# Fitting a nanobody to methionine-rich helices

Methionine is greasy but flexible, so a surface built from it offers plenty to bury and little fixed shape to match. This site on the nucleoid-associated protein HG443_002630, from Candidatus Saccharibacteria, sets its methionines along helices, among charged and polar residues that are costly to strip of water.

Every structure and binding outcome here came from computation, not from experiment.

The target: MAGFKDQMAMMQKLRKAQKELANELVEVEAGDGAVVIQFSGELKVVDVKIDPELIDLDNKAQLEGWIKSAIRDGLKAAQEVATEKMKPLMGGLGGMMGM

The starting nanobody: QWQLVESGGGLVQAGGSLRLSCTASGRISSSYAMGWYRQTAGNEREWVAYIFSDGDTLYADSVKGRFTISRDNAKNTVYLQMNSLKPEDTAVYYCAAFDLLAILLRGDFGFVSWGQGTPVTVSS

Predicted complex (target, then binder):
């Protein structure tokens, strides 16, 4: 019999997962390190670094492609972090969702 | 905007098998998990199985080894293969979609979508 205490414990676990997600860092790169972007698990951009030794400003399309790839990969990786934090909670969450 | 539609429920004898389907009418994002729940009269819904966007699965202890969740991304369809059915498996089965990232970021359950349910009866 799931009671108020079980719901409270599950909500506490969910809030802990939320806080952990905010502190997660995800780093991705493109162009063999030419573009490096850090995201948080909350999908916030934490840092962007571009290596001037690895880019060619006469080829802006290449640099734009690398930035696009790094952003896409970083967002996907952050979503995967969120999914992994939710997997162990799904059993308890499922009980709450059934109510 | 999309909807979930279940099918495949029916009457089956104990020991038999049944395959449920759940089709989404729209594109399901990579942050969604899909799952099956079931409900008997007078009781709360209970989870049965989940499948995640990366293909990982999770099963309730009561169905582990007998039920298999799978999906066909080309058809936006999730399946529940139910083998070795018992009278205790009699319930209305519901498909659900969970926007896990939204649930985690927002801290609420408004980001769950439900199907209408498909009844399954297992006779002894």
């Amino acid at each position: 019999m799931a009671g108020f205490k079980d719901q409270m414990a599950m909500m506490q676990k969910l809030r802990k997962a939320q806080k952990e997600l905010a502190n997660e860092l995800v780093e991705v790169e493109a162009g063999d390190g030419a573009v490096v972007i850090q995201f948080s698990g909350e999908l916030k951009v934490v840092d962007v670094k571009i290596d001037p030794e690895l880019i060619d400003l006469d080829n802006k399309a290449q640099l734009e492609g690398w930035i696009k790839s790094a952003i896409r990969d970083g967002l996907k990786a952050a979503q995967e972090v969120a999914t992994e934090k939710m997997k162990p909670l799904m059993g308890g969450l499922g009980g709450m969702m059934g109510m | 905007q999309w909807q979930l539609v279940e099918s495949g429920g029916g009457l089956v004898q104990a020991g038999g098998s049944l395959r449920l389907s759940c089709t989404a009418s729209g594109r399901i994002s990579s942050s969604y998990a899909m799952g099956w729940y079931r409900q008997t009269a007078g009781n709360e819904r209970e989870w049965v199985a989940y499948i995640f966007s990366d293909g990982d699965t999770l099963y309730a202890d009561s169905v582990k080894g007998r039920f298999t969740i799978s999906r066909d991304n080309a058809k936006n369809t999730v399946y529940l293969q139910m083998n070795s059915l018992k009278p205790e498996d009699t319930a209305v089965y519901y498909c659900a979609a969970f926007d896990l990232l939204a649930i985690l970021l927002r801290g609420d359950f408004g980001f769950v979508s439900w199907g209408q349910g498909t009844p399954v009866t297992v006779s002894s």

Numbering runs sequentially along each chain, without an antibody scheme.

In the starting model, the binder's third loop, CDR3, laid L104 against target A17, Q18, L21, A82 and M86, and F109 against target M11, L14, L93, M96 and M97. CDR2 met target K87 and M90, CDR1 reached target Q79, and the framework covered the target's C-terminal stretch. Each candidate was made from the current lead, initially this design.

## Candidate 1

Consider D56→F, L105→K and R106→W, which together were predicted to leave binding about the same. In CDR2, F56 still rested on target K87 but gave up the salt bridge. In CDR3, position 105 traded contact with target E42 for a backbone hydrogen bond to target Q18, which position 106 only grazed before and after. New framework contacts with target M99 may have offset the losses. The edits were not kept.

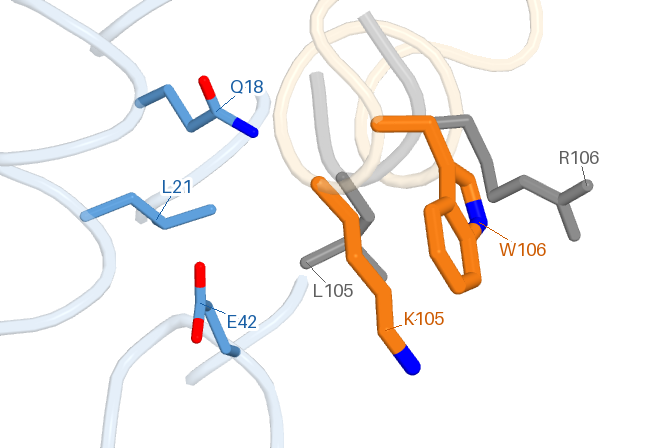
L105→K and R106→W, with old side chains gray, new ones orange, and target Q18, L21 and E42 blue. Throughout, dashed lines are the polar contacts of just the one model drawn; only those that persist from model to model count as bonds in the text.

## Candidate 2

The predicted binding verdict for F52→Y, L101→V and D108→N: steady. In CDR2, Y52 kept target K87 and M90 but left T83. In CDR3, position 101 moved from target L43 to Q79, while position 108 had no lasting contact either way. Binder S30 lost its hydrogen bond to target Q79. These conservative swaps seemed tolerable, but the current lead stayed.

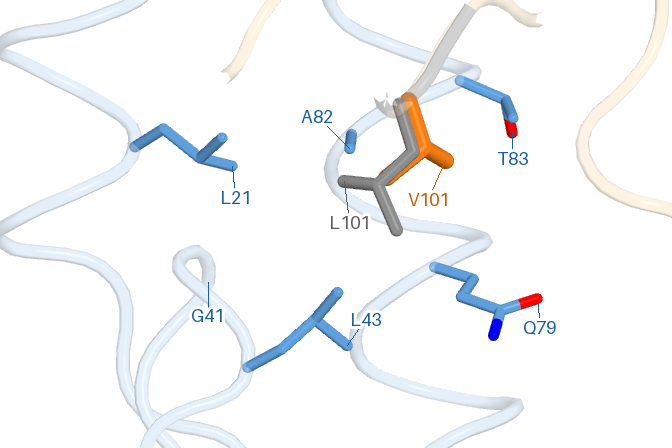
L101→V among target L43, Q79, A82 and T83.

## Candidate 3

Our calculations indicated that F52→Q, R106→E and G107→Q strongly disfavored complex formation. No reliable bound arrangement emerged, leaving no new contacts to read. Binder F52 had covered target T83, K87 and M90, so replacing its ring with a polar amide may have been costly, though the CDR3 edits could also have contributed.

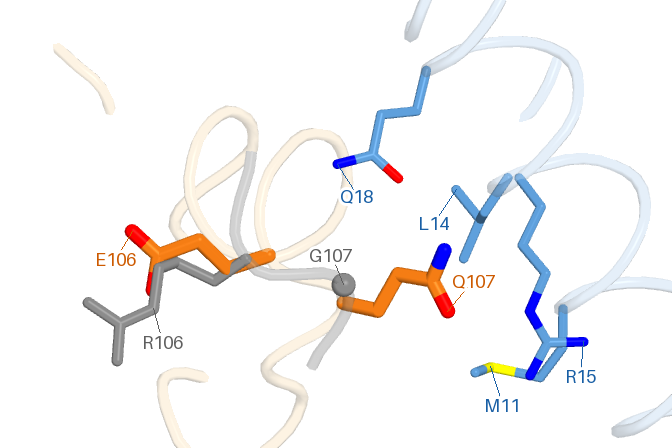
G107→Q and R106→E near target M11, L14, R15 and Q18.

## Candidate 4

Consider Y50→V, L104→I and R106→T, which left predicted binding roughly unchanged. In CDR2, V50 still touched target M90 but had no hydroxyl for its backbone, a partner that framework Y37 picked up. Binder I104 kept leucine's contacts except target A82, and T106 remained peripheral. Preserving the nonpolar contacts apparently sufficed to break even, and the current lead stayed.

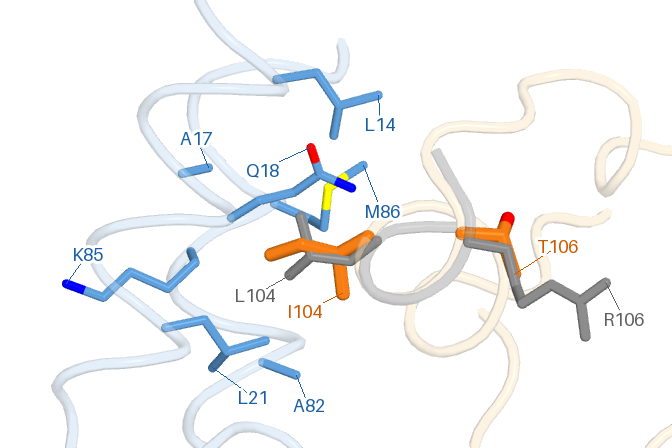
L104→I and R106→T with target A17, Q18, L21 and M86.

## Candidate 5

The computed binding verdict for F52→Y, F109→L and V112→T: worsened. Where binder F109 had spanned a cluster of target methionines and leucines, L109 reached only M97. Binder T112 still touched that same methionine, and Y52 gained a hydrogen bond to the backbone of target K87. Lost coverage at 109 was the likeliest cause, although it was not tested alone.

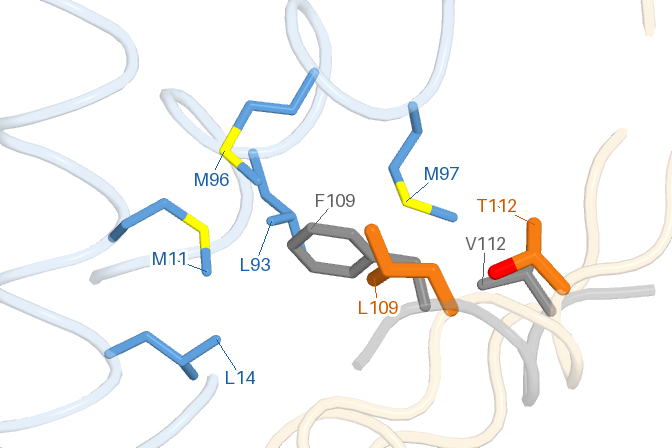
F109→L and V112→T with target M11, L14, L93, M96 and M97.

## Candidate 6

Our calculations indicated that F52→Y, F98→L and G107→L favored complex formation. In CDR3, G107 had only skimmed target M11, L14 and Q18, whereas leucine settled against them. Binder position 98 shifted from target M90 to M97, Y52 retained the old ring's contacts, and framework Y37 gained a hydrogen bond to the backbone of target G94.

Burying more nonpolar surface at 107 is a plausible explanation, but no edit was isolated. This candidate became the current lead, carrying all three forward.

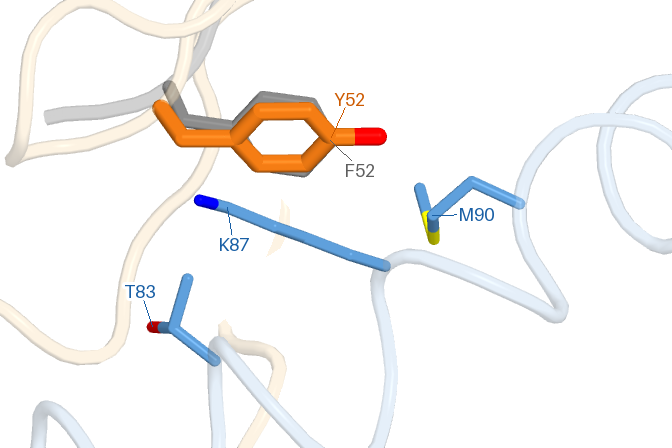
F52→Y beside target T83, K87 and M90.

## Candidate 7

Consider Y50→I, F109→D and V112→M, which were predicted to worsen binding greatly. The complex could not be modelled with confidence. Binder Y50 and V112 had touched target M90 and M97, respectively, while F109 lay against target L14, L93, M96 and M97. Aspartate there would probably bury a charge with nothing to balance it.

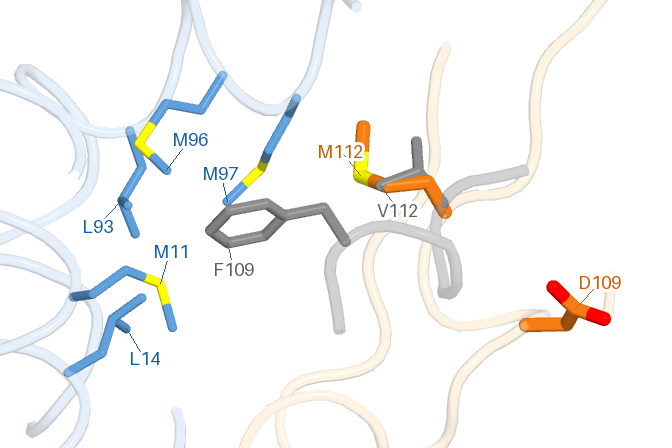
F109→D and V112→M, laid onto the earlier design's pose, with target L14, L93, M96 and M97.

## Candidate 8

The predicted binding verdict for S53→M, L105→P and F109→W: much worse. With no trustworthy pose, the reasons remained guesses. Binder L105 had touched target L21 and E42 and made a backbone hydrogen bond to Q18; proline lacks an amide hydrogen and constrains a loop. Tryptophan may have been too large at 109, while S53 in CDR2 had hardly reached target T83.

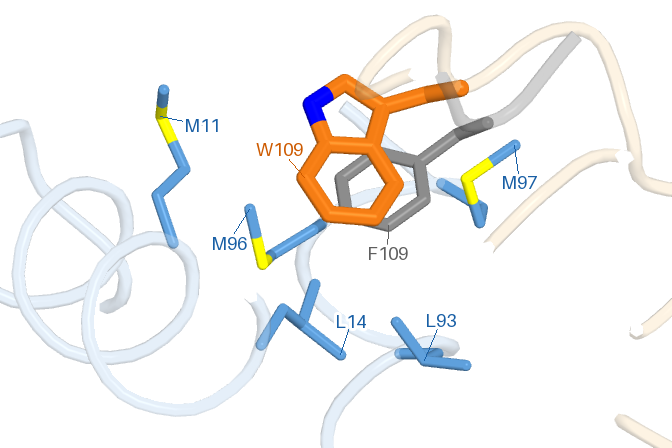
F109→W among target M11, L14, L93, M96 and M97.

## Candidate 9

Our calculations indicated that S31→L, S53→N and L98→I strongly disfavored complex formation. In the current lead, S31 of CDR1 rested on target Q79, S53 brushed target T83, and L98 met target M97. The candidate gave no dependable pose, and those earlier contacts did not explain so large a drop.

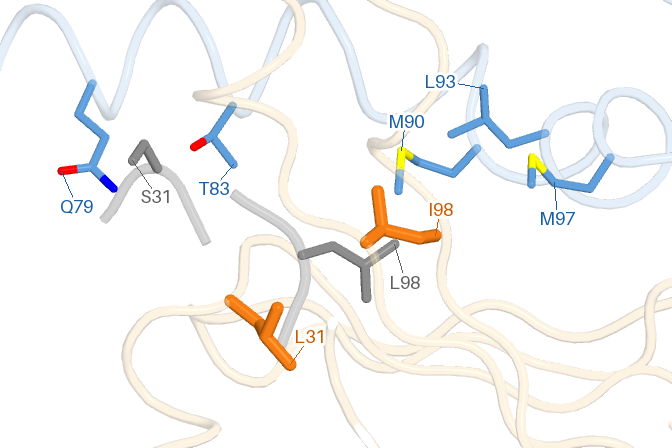
L98→I and S31→L with target Q79, T83, M90 and M97.

## Candidate 10

Consider Y32→T, Y52→N and L98→F, which sharply weakened predicted binding. Binder Y52 had covered target T83, K87 and M90, but N52 scarcely reached T83, and T32 in CDR1 had no stable contact. Binder F98 touched target M90 and M97. The pose shifted, bringing framework E44 near the like-charged target D6. As in candidate 3, losing the ring at 52 was a reasonable suspect.

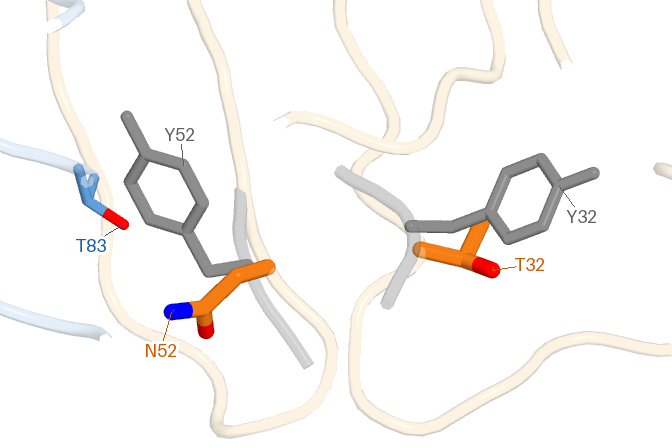
Y52→N and Y32→T near target T83, with the old binder laid onto the new pose.

## Candidate 11

The computed binding verdict for S31→H, L104→H and L107→W: far worse. No convincing complex formed in the model. The binder's leucines had lined the target helix from M11 to L21, so polar histidine and bulky tryptophan may have fitted that surface poorly. The edit at 31, beside target Q79, could also have mattered.

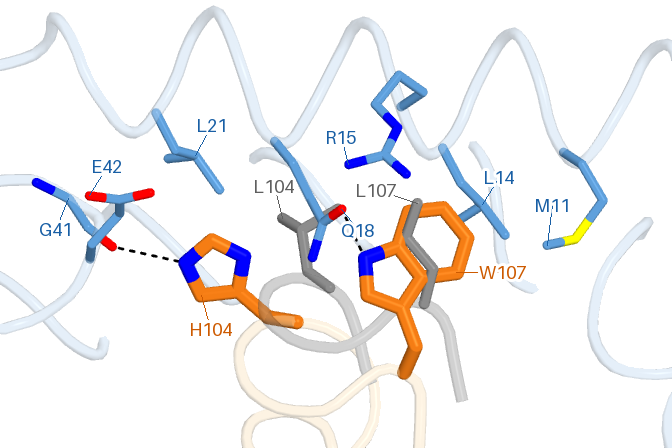
L104→H and L107→W with target M11, L14, Q18 and L21.

## Candidate 12

Our calculations indicated that S30→A, S31→I and Y32→F strongly disfavored complex formation. Each edit removed a hydroxyl from CDR1. Binder I31 still met target Q79, but A30 lost serine's contact with target E80 and its backbone hydrogen bond to T83. Binder F32, Y52 and L100 also lost touch with target T83, suggesting that this polar edge had loosened.

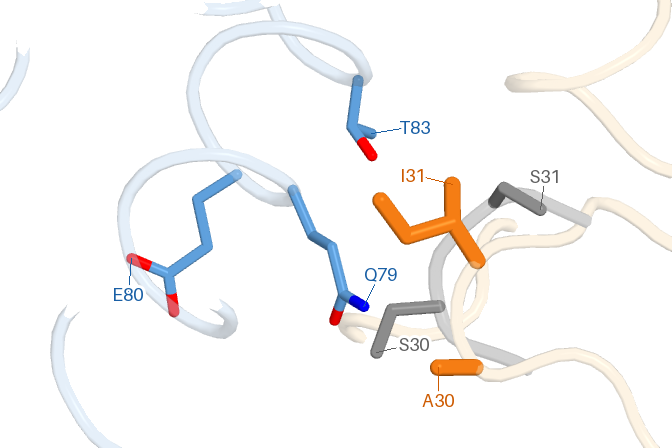
S30→A and S31→I near target Q79, E80 and T83, with the old binder laid onto the new pose.

## Candidate 13

Consider S29→G, S31→R and L105→Y, which were predicted to worsen binding. Binder Y105 left target L21 but reached L43 and A82 and hydrogen-bonded to the backbone of target G41. In CDR1, however, G29 and R31 lost touch with target Q79, and S30 lost its bond to target T83. The gains in CDR3 apparently did not cover the losses.

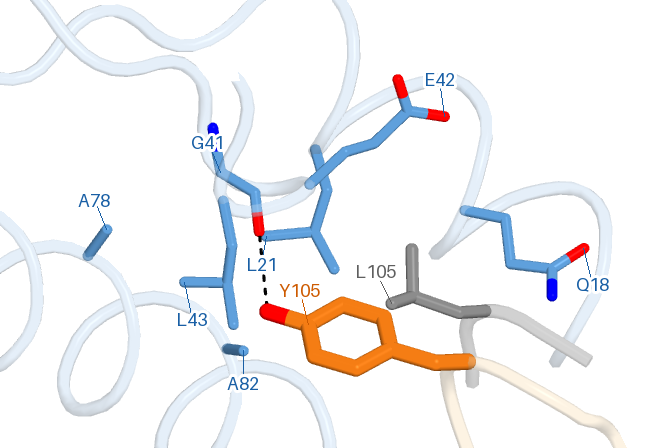
L105→Y among target Q18, G41, E42, L43 and A82.

## Candidate 14

The predicted binding verdict for Y50→L, L58→N and L104→Y: greatly worsened. In CDR2, L50 stayed on target M90, but N58 lost it. Binder Y104 found a hydrogen bond to the backbone of target G41 while giving up leucine's packing against target A17 and Q18. The whole pose moved, perhaps to accommodate the larger ring.

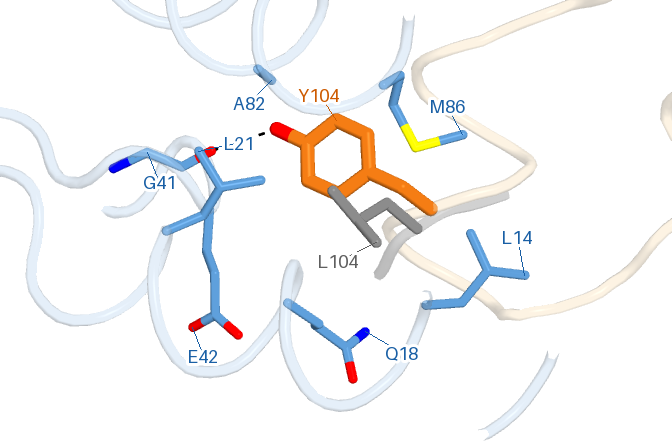
L104→Y with target Q18, L21, G41, A82 and M86.

## Candidate 15

Our calculations indicated that S30→T, Y50→K and L105→V strongly disfavored complex formation. The binder could not be placed reliably. Candidate 4 had tolerated valine at 50, so lysine's charge beside target M90 seemed a likelier problem than the missing ring. The other edits may have disturbed the backbone hydrogen bonds from binder 30 and 105 to target T83 and Q18.

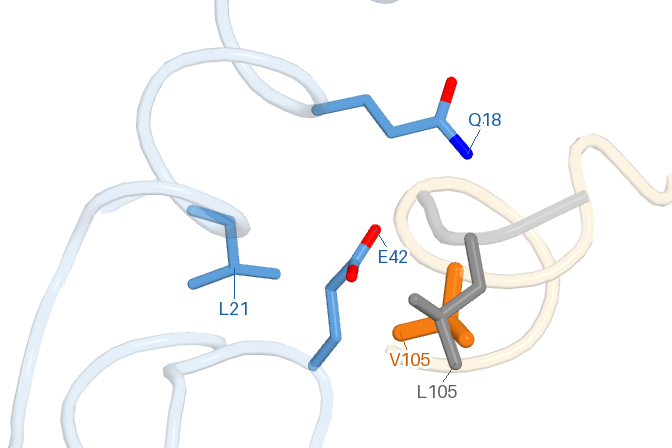
L105→V beside target Q18, L21 and E42.

## Candidate 16

Consider S30→H, L104→M and L107→F, which made predicted binding much weaker. Binder M104 kept most of leucine's contacts and added target K85, while F107 added target R15. But H30 disengaged, S31 left target Q79, and framework Y37 lost its bond to target G94. Larger CDR3 side chains may have unsettled the interface's edges, or histidine may have done so.

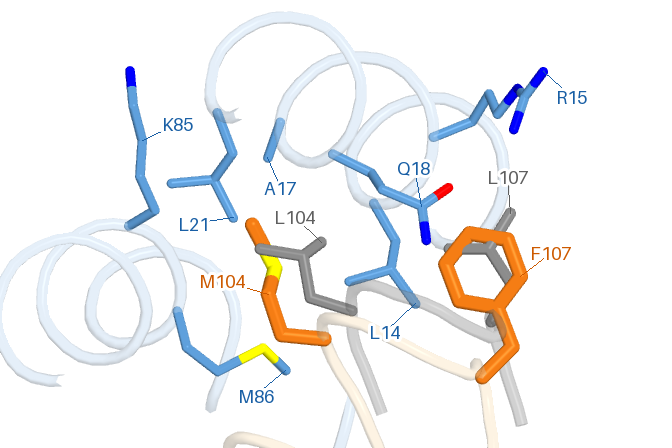
L104→M and L107→F with target L14, R15, L21, K85 and M86.

## Candidate 17

The computed binding verdict for S31→N, D54→S and L104→A: far worse. Binder A104 retained target A82 and M86 but lost A17, Q18 and L21, probably being too short to bridge the helices. In CDR2, S54 replaced the salt bridge to target K87 with a hydrogen bond, though it also removed a like-charge pairing with target E84. Binder N31 only brushed target Q79 and T83.

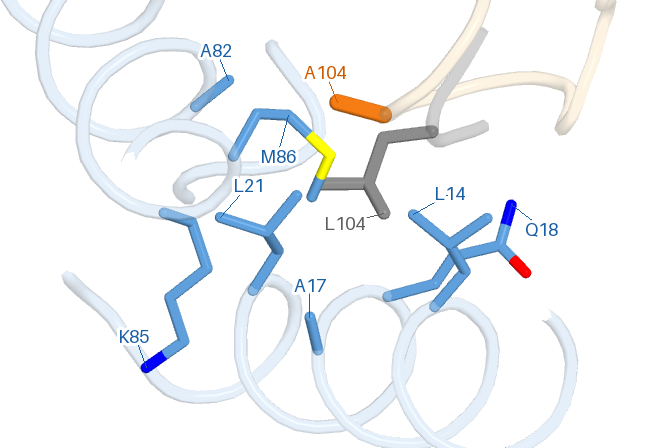
L104→A among target A17, Q18, L21, A82 and M86.

## Candidate 18

Our calculations indicated that S31→N, L101→V and R106→T favored complex formation. Binder N31 kept serine's contact with target Q79 and added a hydrogen bond, as paired amides readily do. Binder V101 exchanged target L43 for Q79 while keeping A82, and T106 stayed marginal. Binder L104 and L107 gained target A82 and R15, respectively, although S30 and Y37 lost their hydrogen bonds.

Each edit had appeared earlier in a candidate that brought no gain, so the benefit probably depended on context. All three were kept.

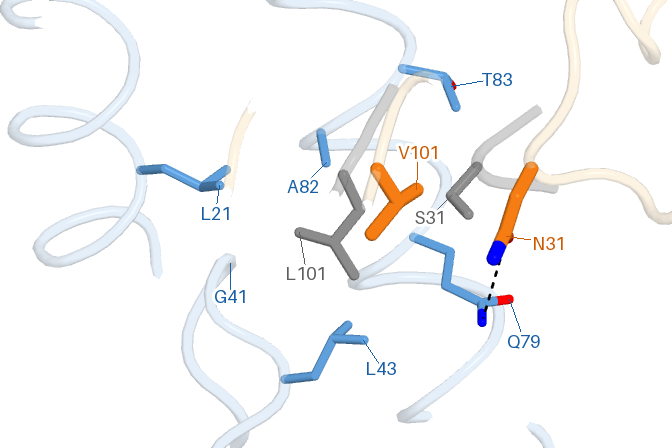
L101→V and S31→N with target L43, Q79, A82 and T83.

## What this target wants from a binder

Candidate 18 was the best design overall, with a confidently modelled interface and far better predicted binding than the start. It carried S31→N, F52→Y, F98→L, L101→V, R106→T and G107→L.

Its sequence: QWQLVESGGGLVQAGGSLRLSCTASGRISSNYAMGWYRQTAGNEREWVAYIYSDGDTLYADSVKGRFTISRDNAKNTVYLQMNSLKPEDTAVYYCAALDLVAILLTLDFGFVSWGQGTPVTVSS

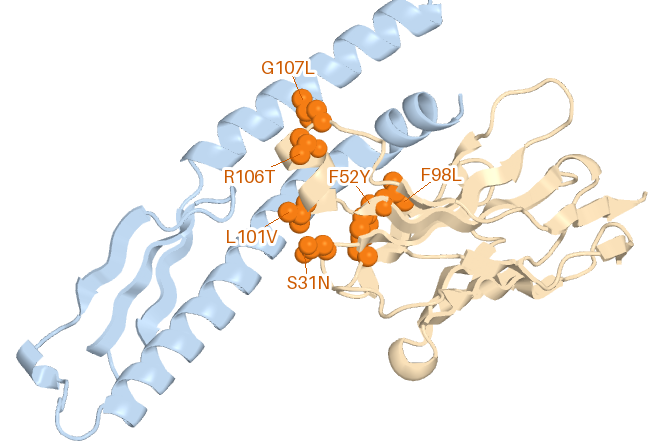
The final complex, with the target pale blue, the binder pale orange, and side chains that differ from the start as orange spheres.

Because edits came in groups, preferences at single positions are inferences. The predictions favored a nonpolar CDR3 of well-matched size: leucine or isoleucine at 104 between target L21 and M86, leucine at 107 against target M11 and L14, and phenylalanine at 109 across the methionine cluster. Binder L98, L100 and V112 extended that surface, while the backbone at 104 and 105 bonded to target Q18.

In CDR2, they favored an aromatic ring at 52 and uncharged, largely nonpolar residues at 50 and 58 over target M90. Binder D54 and D56 paired with target K87, though the latter salt bridge seemed dispensable. In CDR1, small polar residues suited the edge around target Q79. Framework Y37, R45 and W47, never edited, covered the target's C-terminal glycines.

The predictions argued against charges facing the methionines, proline at 105, a CDR1 stripped of polar groups, and shrinking 104 or 109. Extra bulk at 104, 107 or 109 also fared badly, even where it added contacts.